Recognition of a PemK/MazF family toxin by an antibody Fv

An arginine just short of the C-terminus marks one edge of the site examined here, on a type II toxin-antitoxin system PemK/MazF family toxin from the Terrabacteria group. The rest of the site combines a run of acidic residues with nonpolar side chains from strands, loops and a long helix.

Target sequence: MLKGAVNEVWYANYPYEEDKTRTSERPSVIVFEVDDEEVIAIKLTRHEVRAYDKFDVELIEWQSAGLPSKSTARVSKFEYLKRSQLLNKKGNLHPTDEERIAESLMRYMESRD

Starting antibody Fv: VH: QVQLVQSGAEVKKPGSSVKVSCKASGGTFGNDSIHWVRQAPGQGLEWMGIIFLFERRTYYNQRFKGRVTITADESTSTAYMELSSLRSEDTAVYYCARIRDFFSRSYDPDVWGQGTLVTVSS VL: DIVMTQTPLSLSVTPGQPASISCRSSQSLVQYFTGKLLHWYLQKPGQSPQLLIYEASKRASGVPDRFSGSGSGTDFTLKISRVEAEDVGVYYCMQSRRLPATFGQGTKLEIK

All structures and binding effects described here were computed, and none was measured. Residues are numbered sequentially along each chain. Antibody residues are labelled HC (heavy chain) or LC (light chain), and unlabelled residues belong to the toxin.

In the starting model, CDR-H2 reached Glu38, Tyr80 and Arg112, while HC Phe102 and HC Phe103 of CDR-H3 covered a nonpolar patch around Ile40. CDR-L1 lay between Val6 and the helix bearing Glu98, and CDR-L3 ran alongside Glu33, Val34 and Asp36. Each trial was made from, and compared with, the best design up to that point, called the working design.

1. The first trial combined HC R57F with LC Q31I. HC Arg57 had formed a salt bridge with Glu38 and rested against Tyr80, while LC Gln31 had touched Val6. The pair was predicted to weaken binding severely and was dropped. No reliable bound arrangement emerged, so the new side chains could not be assigned contacts. Removing the positive charge beside Glu38 was a plausible cost, but both mutations replaced polar groups with hydrocarbon, and either could have contributed.

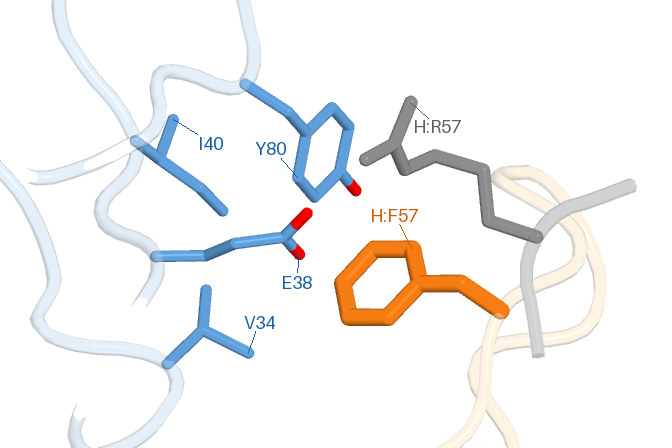
HC R57F is shown with Val34, Glu38, Ile40 and Tyr80, with the old side chain in gray, the new one in orange and toxin residues in blue. The close-ups each come from a single predicted structure, whose polar contacts are dashed; the description keeps to bonds found in a majority of the models.

2. HC S106P changed a CDR-H3 serine that had only grazed Asp113. This mutation was expected to enhance affinity, and it entered the working design. The proline found no consistent partner in this model. Elsewhere, LC Tyr32 gained contact with Asn7 and HC Phe103 lost contact with Tyr80. These shifts did not readily explain the gain, although proline restricts the backbone and may have steadied the loop in a useful shape.

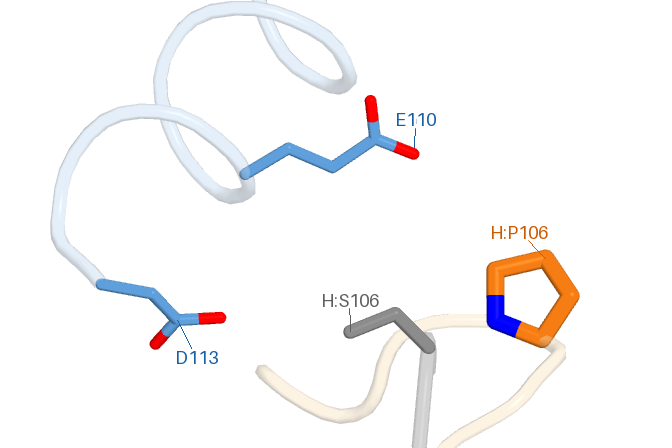
HC S106P is shown with toxin residues Glu110 and Asp113.

3. In CDR-H1, HC N31D replaced an asparagine that had hydrogen-bonded to the backbone of Arg112. The variant was predicted to bind more weakly and was set aside. The aspartate lay against Asp113 without making that bond. Losing an amide donor and bringing two carboxylates together probably outweighed the contacts gained by HC Phe103 with Tyr80 and by HC Pro106 with Glu110.

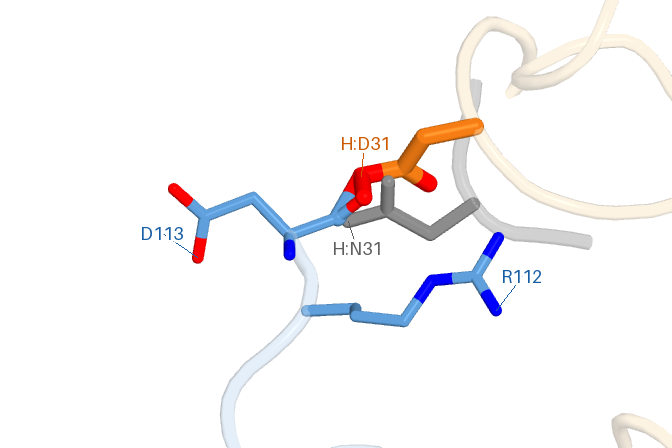
HC N31D appears with Arg112 and Asp113 of the toxin.

4. HC Y59A removed a CDR-H2 ring that had leaned on Val34 and hydrogen-bonded to Glu38. It was predicted to impair binding greatly, so the tyrosine stayed. Alanine made no lasting contact with the toxin. Tyrosine apparently suited this spot because one side chain could both cover a nonpolar valine and offer a hydroxyl to the nearby carboxylate.

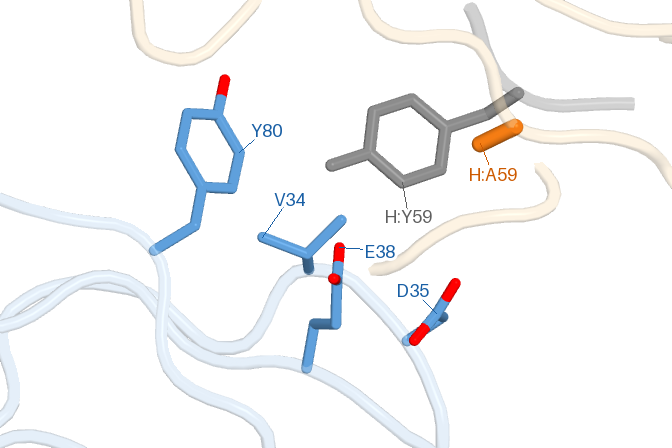
HC Y59A is drawn with toxin residues Val34, Asp35, Glu38 and Tyr80.

5. LC Q31N and LC Y32S altered adjacent positions in CDR-L1. The glutamine had touched Val6, and the tyrosine had lain against Asn7 and Glu98. Together they were predicted to strengthen binding, and both were carried forward. LC Asn31 kept the Val6 contact and added a hydrogen bond to the backbone of the toxin's Val31. LC Ser32 hydrogen-bonded to Glu98, and LC Phe33 gained contact with Asn7. The shorter side chains seemed to position their polar groups better, though the trial did not separate their contributions.

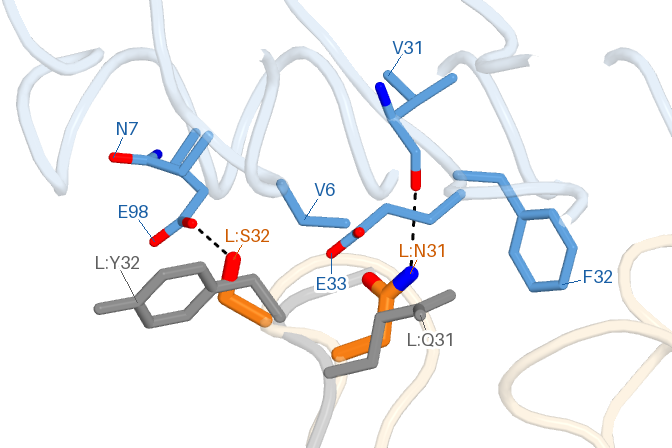
LC Q31N and LC Y32S are shown with toxin residues including Val6, Asn7, Val31 and Glu98.

6. HC F54Y was paired with LC F33T. HC Phe54 had rested on Arg112, while LC Phe33 had nestled among Val6, Asn7, Val31, Leu93, Glu98, Ile101 and Ala102. The combination was expected to reduce affinity and was not kept. HC Tyr54 still met Arg112, but LC Thr33 managed only a contact with Ala102 and a hydrogen bond to Asn7. LC Ser32 also bonded to Asn7, whereas LC Asn31 lost its backbone bond. Poorer filling of the largely nonpolar pocket was the likelier cause.

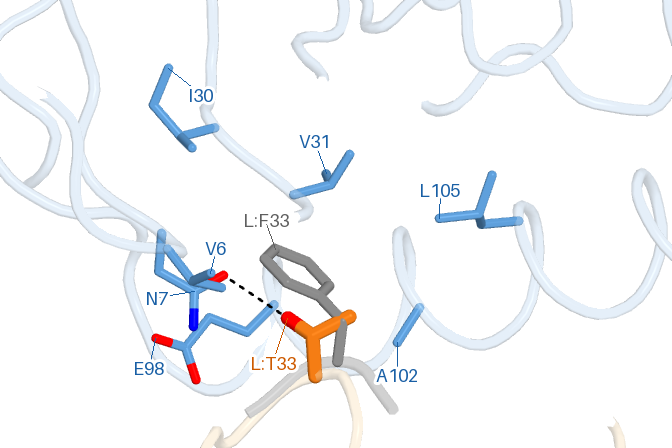
LC F33T appears among toxin residues including Val6, Asn7, Val31, Glu98 and Ala102.

7. HC R57Y and HC F103L were tried together. The arginine had paired with Glu38 and touched Tyr80, and the phenylalanine had contacted Phe78 and Met109. The resulting Fv was predicted to bind more weakly, leaving the working design unchanged. HC Tyr57 stayed against Tyr80 and offered Glu38 a neutral hydrogen bond, while HC Tyr59 switched its own bond from Glu38 to Asp35. HC Leu103 reached Met109 but not Phe78. The poorer pairing with Glu38, the lost aromatic contact, or both could have accounted for the decline.

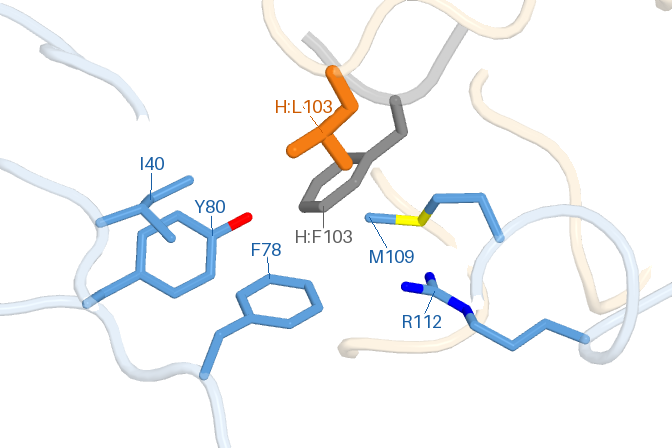
HC F103L is drawn with Ile40, Phe78, Tyr80, Met109 and Arg112 of the toxin.

8. HC S33A changed a serine with no regular toxin contact, and HC F54E replaced the ring lying on Arg112. Predicted binding was essentially unchanged, and neither mutation was adopted. HC Ala33 also lacked a partner, while HC Glu54 formed a salt bridge with Arg112. HC Asn31 lost its bond to that arginine's backbone, and HC Phe103 picked up Tyr80. The new charge pair may merely have repaid the lost interactions and the cost of taking water away from the charges.

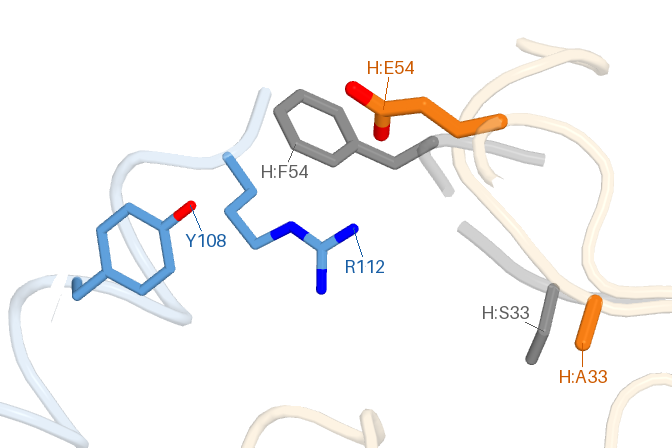
HC F54E and HC S33A are shown with toxin residues Tyr108 and Arg112.

9. LC N31I was combined with LC L99N. LC Asn31 had touched Val6 and bonded to the backbone of Val31, while LC Leu99 in CDR-L3 had held Val34 through side-chain packing and a hydrogen bond between backbones. These mutations were expected to reduce affinity sharply and were discarded. LC Ile31 retained only the Val6 contact and LC Asn99 only the backbone bond, although HC Phe102 gained Leu105. One position had lost a polar interaction and the other a nonpolar one, and both losses may have mattered.

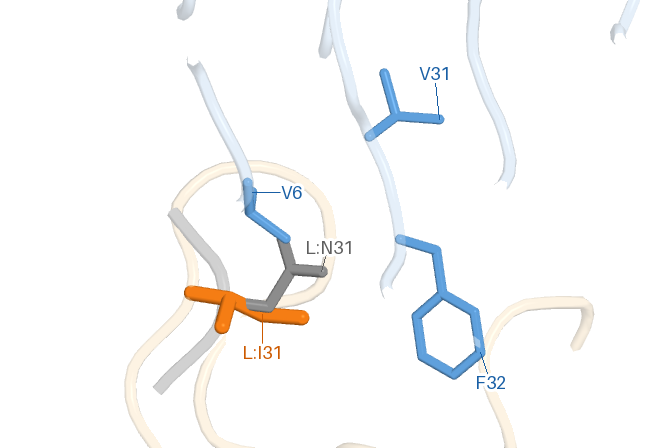
LC N31I appears with the toxin's Val6, Val31 and Phe32.

10. LC F33N, made alone, replaced the ring seated between Val6, Val31, Leu93 and the helix bearing Ile101 and Ala102. It was predicted to weaken binding greatly, and phenylalanine was retained. The asparagine touched Leu105 and hydrogen-bonded to the backbone of Val31, but LC Asn31 lost its own bond to Val31 and LC Ser32 lost its bond to Glu98. A small amide appeared unable to replace the buried ring, which may also have held its neighbours in position.

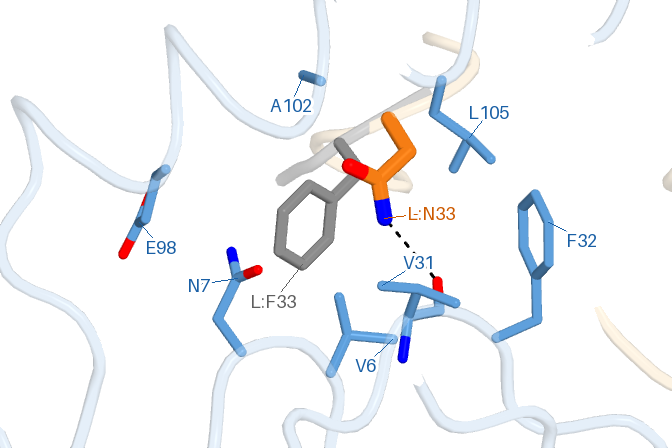
LC F33N is drawn with toxin residues including Val6, Val31, Glu98 and Leu105.

11. LC N31S shortened the side chain that had contacted Val6 and bonded to the backbone of Val31. The mutation was predicted to impair binding and was not carried forward. Serine scarcely reached Val6 and did not make the bond. LC Phe33 exchanged its Leu93 contact for Leu105, and HC Pro106 lost a contact with Met106. This single change suggested that polarity alone was insufficient at LC position 31, where the reach and geometry of asparagine fitted the toxin backbone.

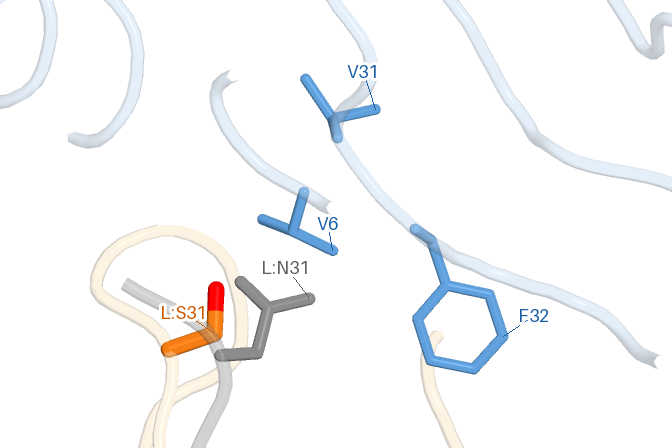
LC N31S is shown with Val6, Val31 and Phe32 of the toxin.

12. LC F33M and LC R97L replaced, respectively, the ring in the pocket by Val31 and a CDR-L3 arginine salt-bridged to Glu33. Affinity was expected to stay about the same, and the working design stood. LC Met33 contacted Val31, Glu98 and Ala102, while LC Leu97 only brushed Glu33. LC Asn31 lost its backbone bond, and HC Phe102 lost Ile40. The thinner contacts did not explain the neutral result. Flexible, nonpolar methionine may have filled the pocket adequately, and the salt bridge may have contributed little.

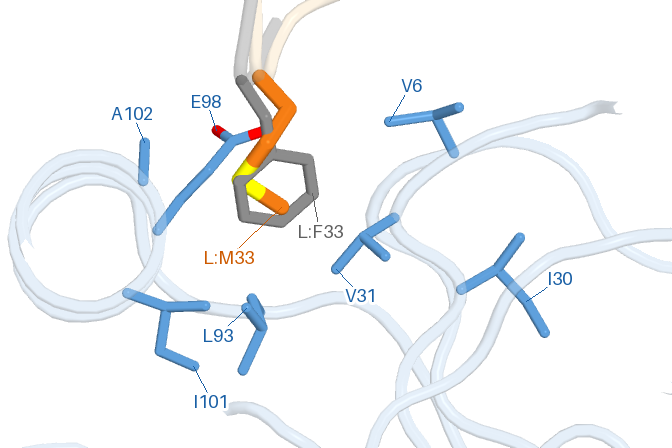
LC F33M appears with toxin residues including Val31, Leu93, Glu98, Ile101 and Ala102.

13. HC Y59I put a branched aliphatic side chain in place of the tyrosine that had covered Val34 and bonded to Glu38. This variant was predicted to bind more weakly and was passed over. Isoleucine made only glancing contact with Val34 and Asp35, and new CDR-H3 contacts with Leu105, Glu110 and Arg112 did not compensate. As with alanine, the likely shortcomings were insufficient reach and the missing hydroxyl.

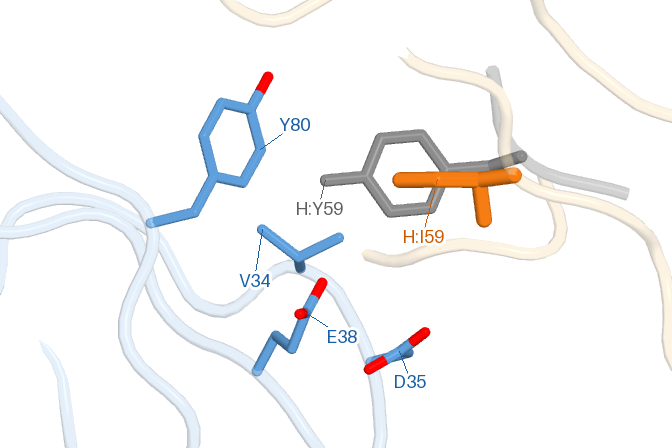
HC Y59I is drawn with the toxin's Val34, Asp35, Glu38 and Tyr80.

14. HC F54G removed the ring resting on Arg112, and LC T34F enlarged a CDR-L1 residue that had made no stable contact. The pair was predicted to improve binding, and both joined the working design. LC Phe34 settled against the toxin's Val31, Phe32 and Leu105, whereas HC Gly54 had no partner. Arg112 lost its links to HC Asn31 and HC Glu55 but gained a backbone hydrogen bond from HC Arg105, and HC Pro106 moved from Met106 to Glu110. Burial of more nonpolar surface offered the simplest explanation, although the glycine and the rearrangement around Arg112 could also have helped.

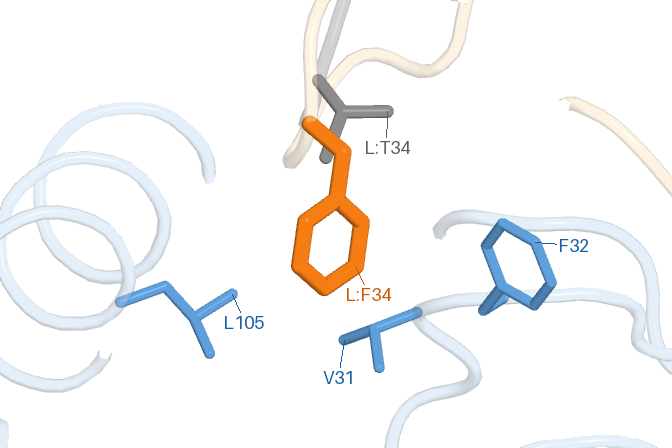
LC T34F is shown with toxin residues Val31, Phe32 and Leu105.

15. HC N31Y was tested with LC F33V. HC Asn31 by then had no persistent contact, while LC Phe33 occupied its pocket and also reached Leu105. The mutations were expected to reduce affinity greatly, and neither was kept. HC Tyr31 lay against Arg112, which regained its salt bridge with HC Glu55. LC Val33 held only Val31, Glu98 and Ala102, and LC Ser32 no longer packed against Glu98. Methionine had touched the same residues without a net penalty, so contacts alone did not explain the loss. Valine's short, branched shape may have fitted poorly, or the new tyrosine may have carried its own cost.

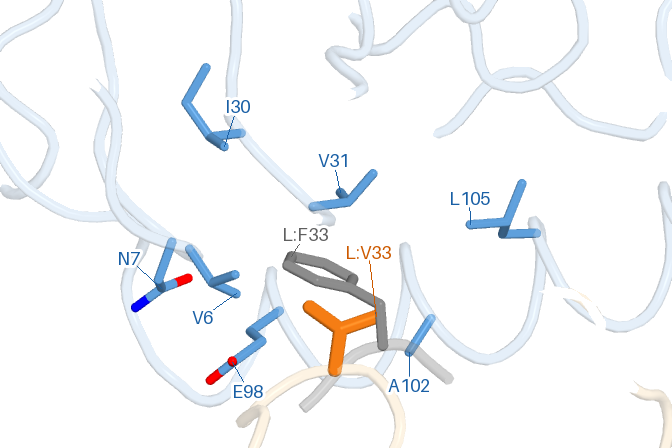
LC F33V appears with toxin residues including Val6, Val31, Glu98, Ala102 and Leu105.

The best design overall came from trial 14. It carried HC F54G and S106P together with LC Q31N, Y32S and T34F. Its interface was modelled with confidence, and it was predicted to bind far more tightly than the starting Fv.

Final sequence: VH: QVQLVQSGAEVKKPGSSVKVSCKASGGTFGNDSIHWVRQAPGQGLEWMGIIFLGERRTYYNQRFKGRVTITADESTSTAYMELSSLRSEDTAVYYCARIRDFFSRPYDPDVWGQGTLVTVSS VL: DIVMTQTPLSLSVTPGQPASISCRSSQSLVNSFFGKLLHWYLQKPGQSPQLLIYEASKRASGVPDRFSGSGSGTDFTLKISRVEAEDVGVYYCMQSRRLPATFGQGTKLEIK

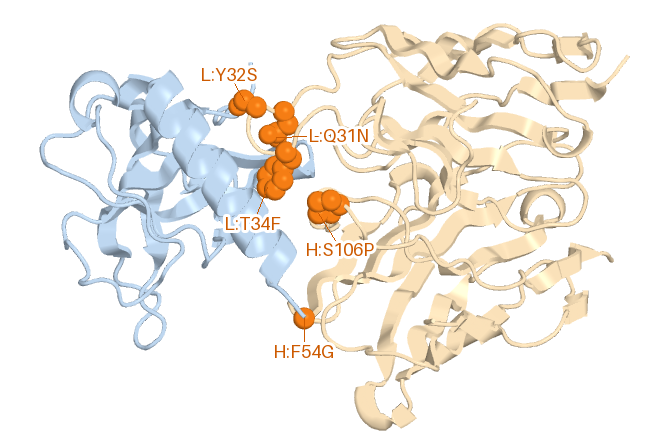
The whole final complex is shown with the toxin in pale blue, the Fv in pale orange and the side chains that differ from the start as orange spheres.

For this toxin, the predictions favored large nonpolar side chains on the surface between Val31 and the helix bearing Ala102 and Leu105. Phenylalanines at LC positions 33 and 34 covered it in the best design, and methionine at LC 33 was tolerated in one paired trial. Beside them, short polar residues were preferred: LC Asn31 for the backbone of Val31 and, introduced with it, LC Ser32 for Glu98.

Along the acidic stretch, the models favored HC Tyr59 spanning Val34 and Glu38. Paired trials gave less direct support to HC Arg57 at Glu38, LC Leu99 on Val34 and, on the neighbouring nonpolar patch, HC Phe103 against Phe78. Proline was preferred to serine at HC 106, while HC 54 did not appear to need a ring against Arg112.

The predictions argued against small or polar residues at LC 33, loss of the asparagine at LC 31, aliphatic replacements for HC Tyr59, and an acid at HC 31 near Asp113. A new hydrogen bond or salt bridge brought no expected gain in several variants that gave up existing packing and neighbouring bonds as they formed it.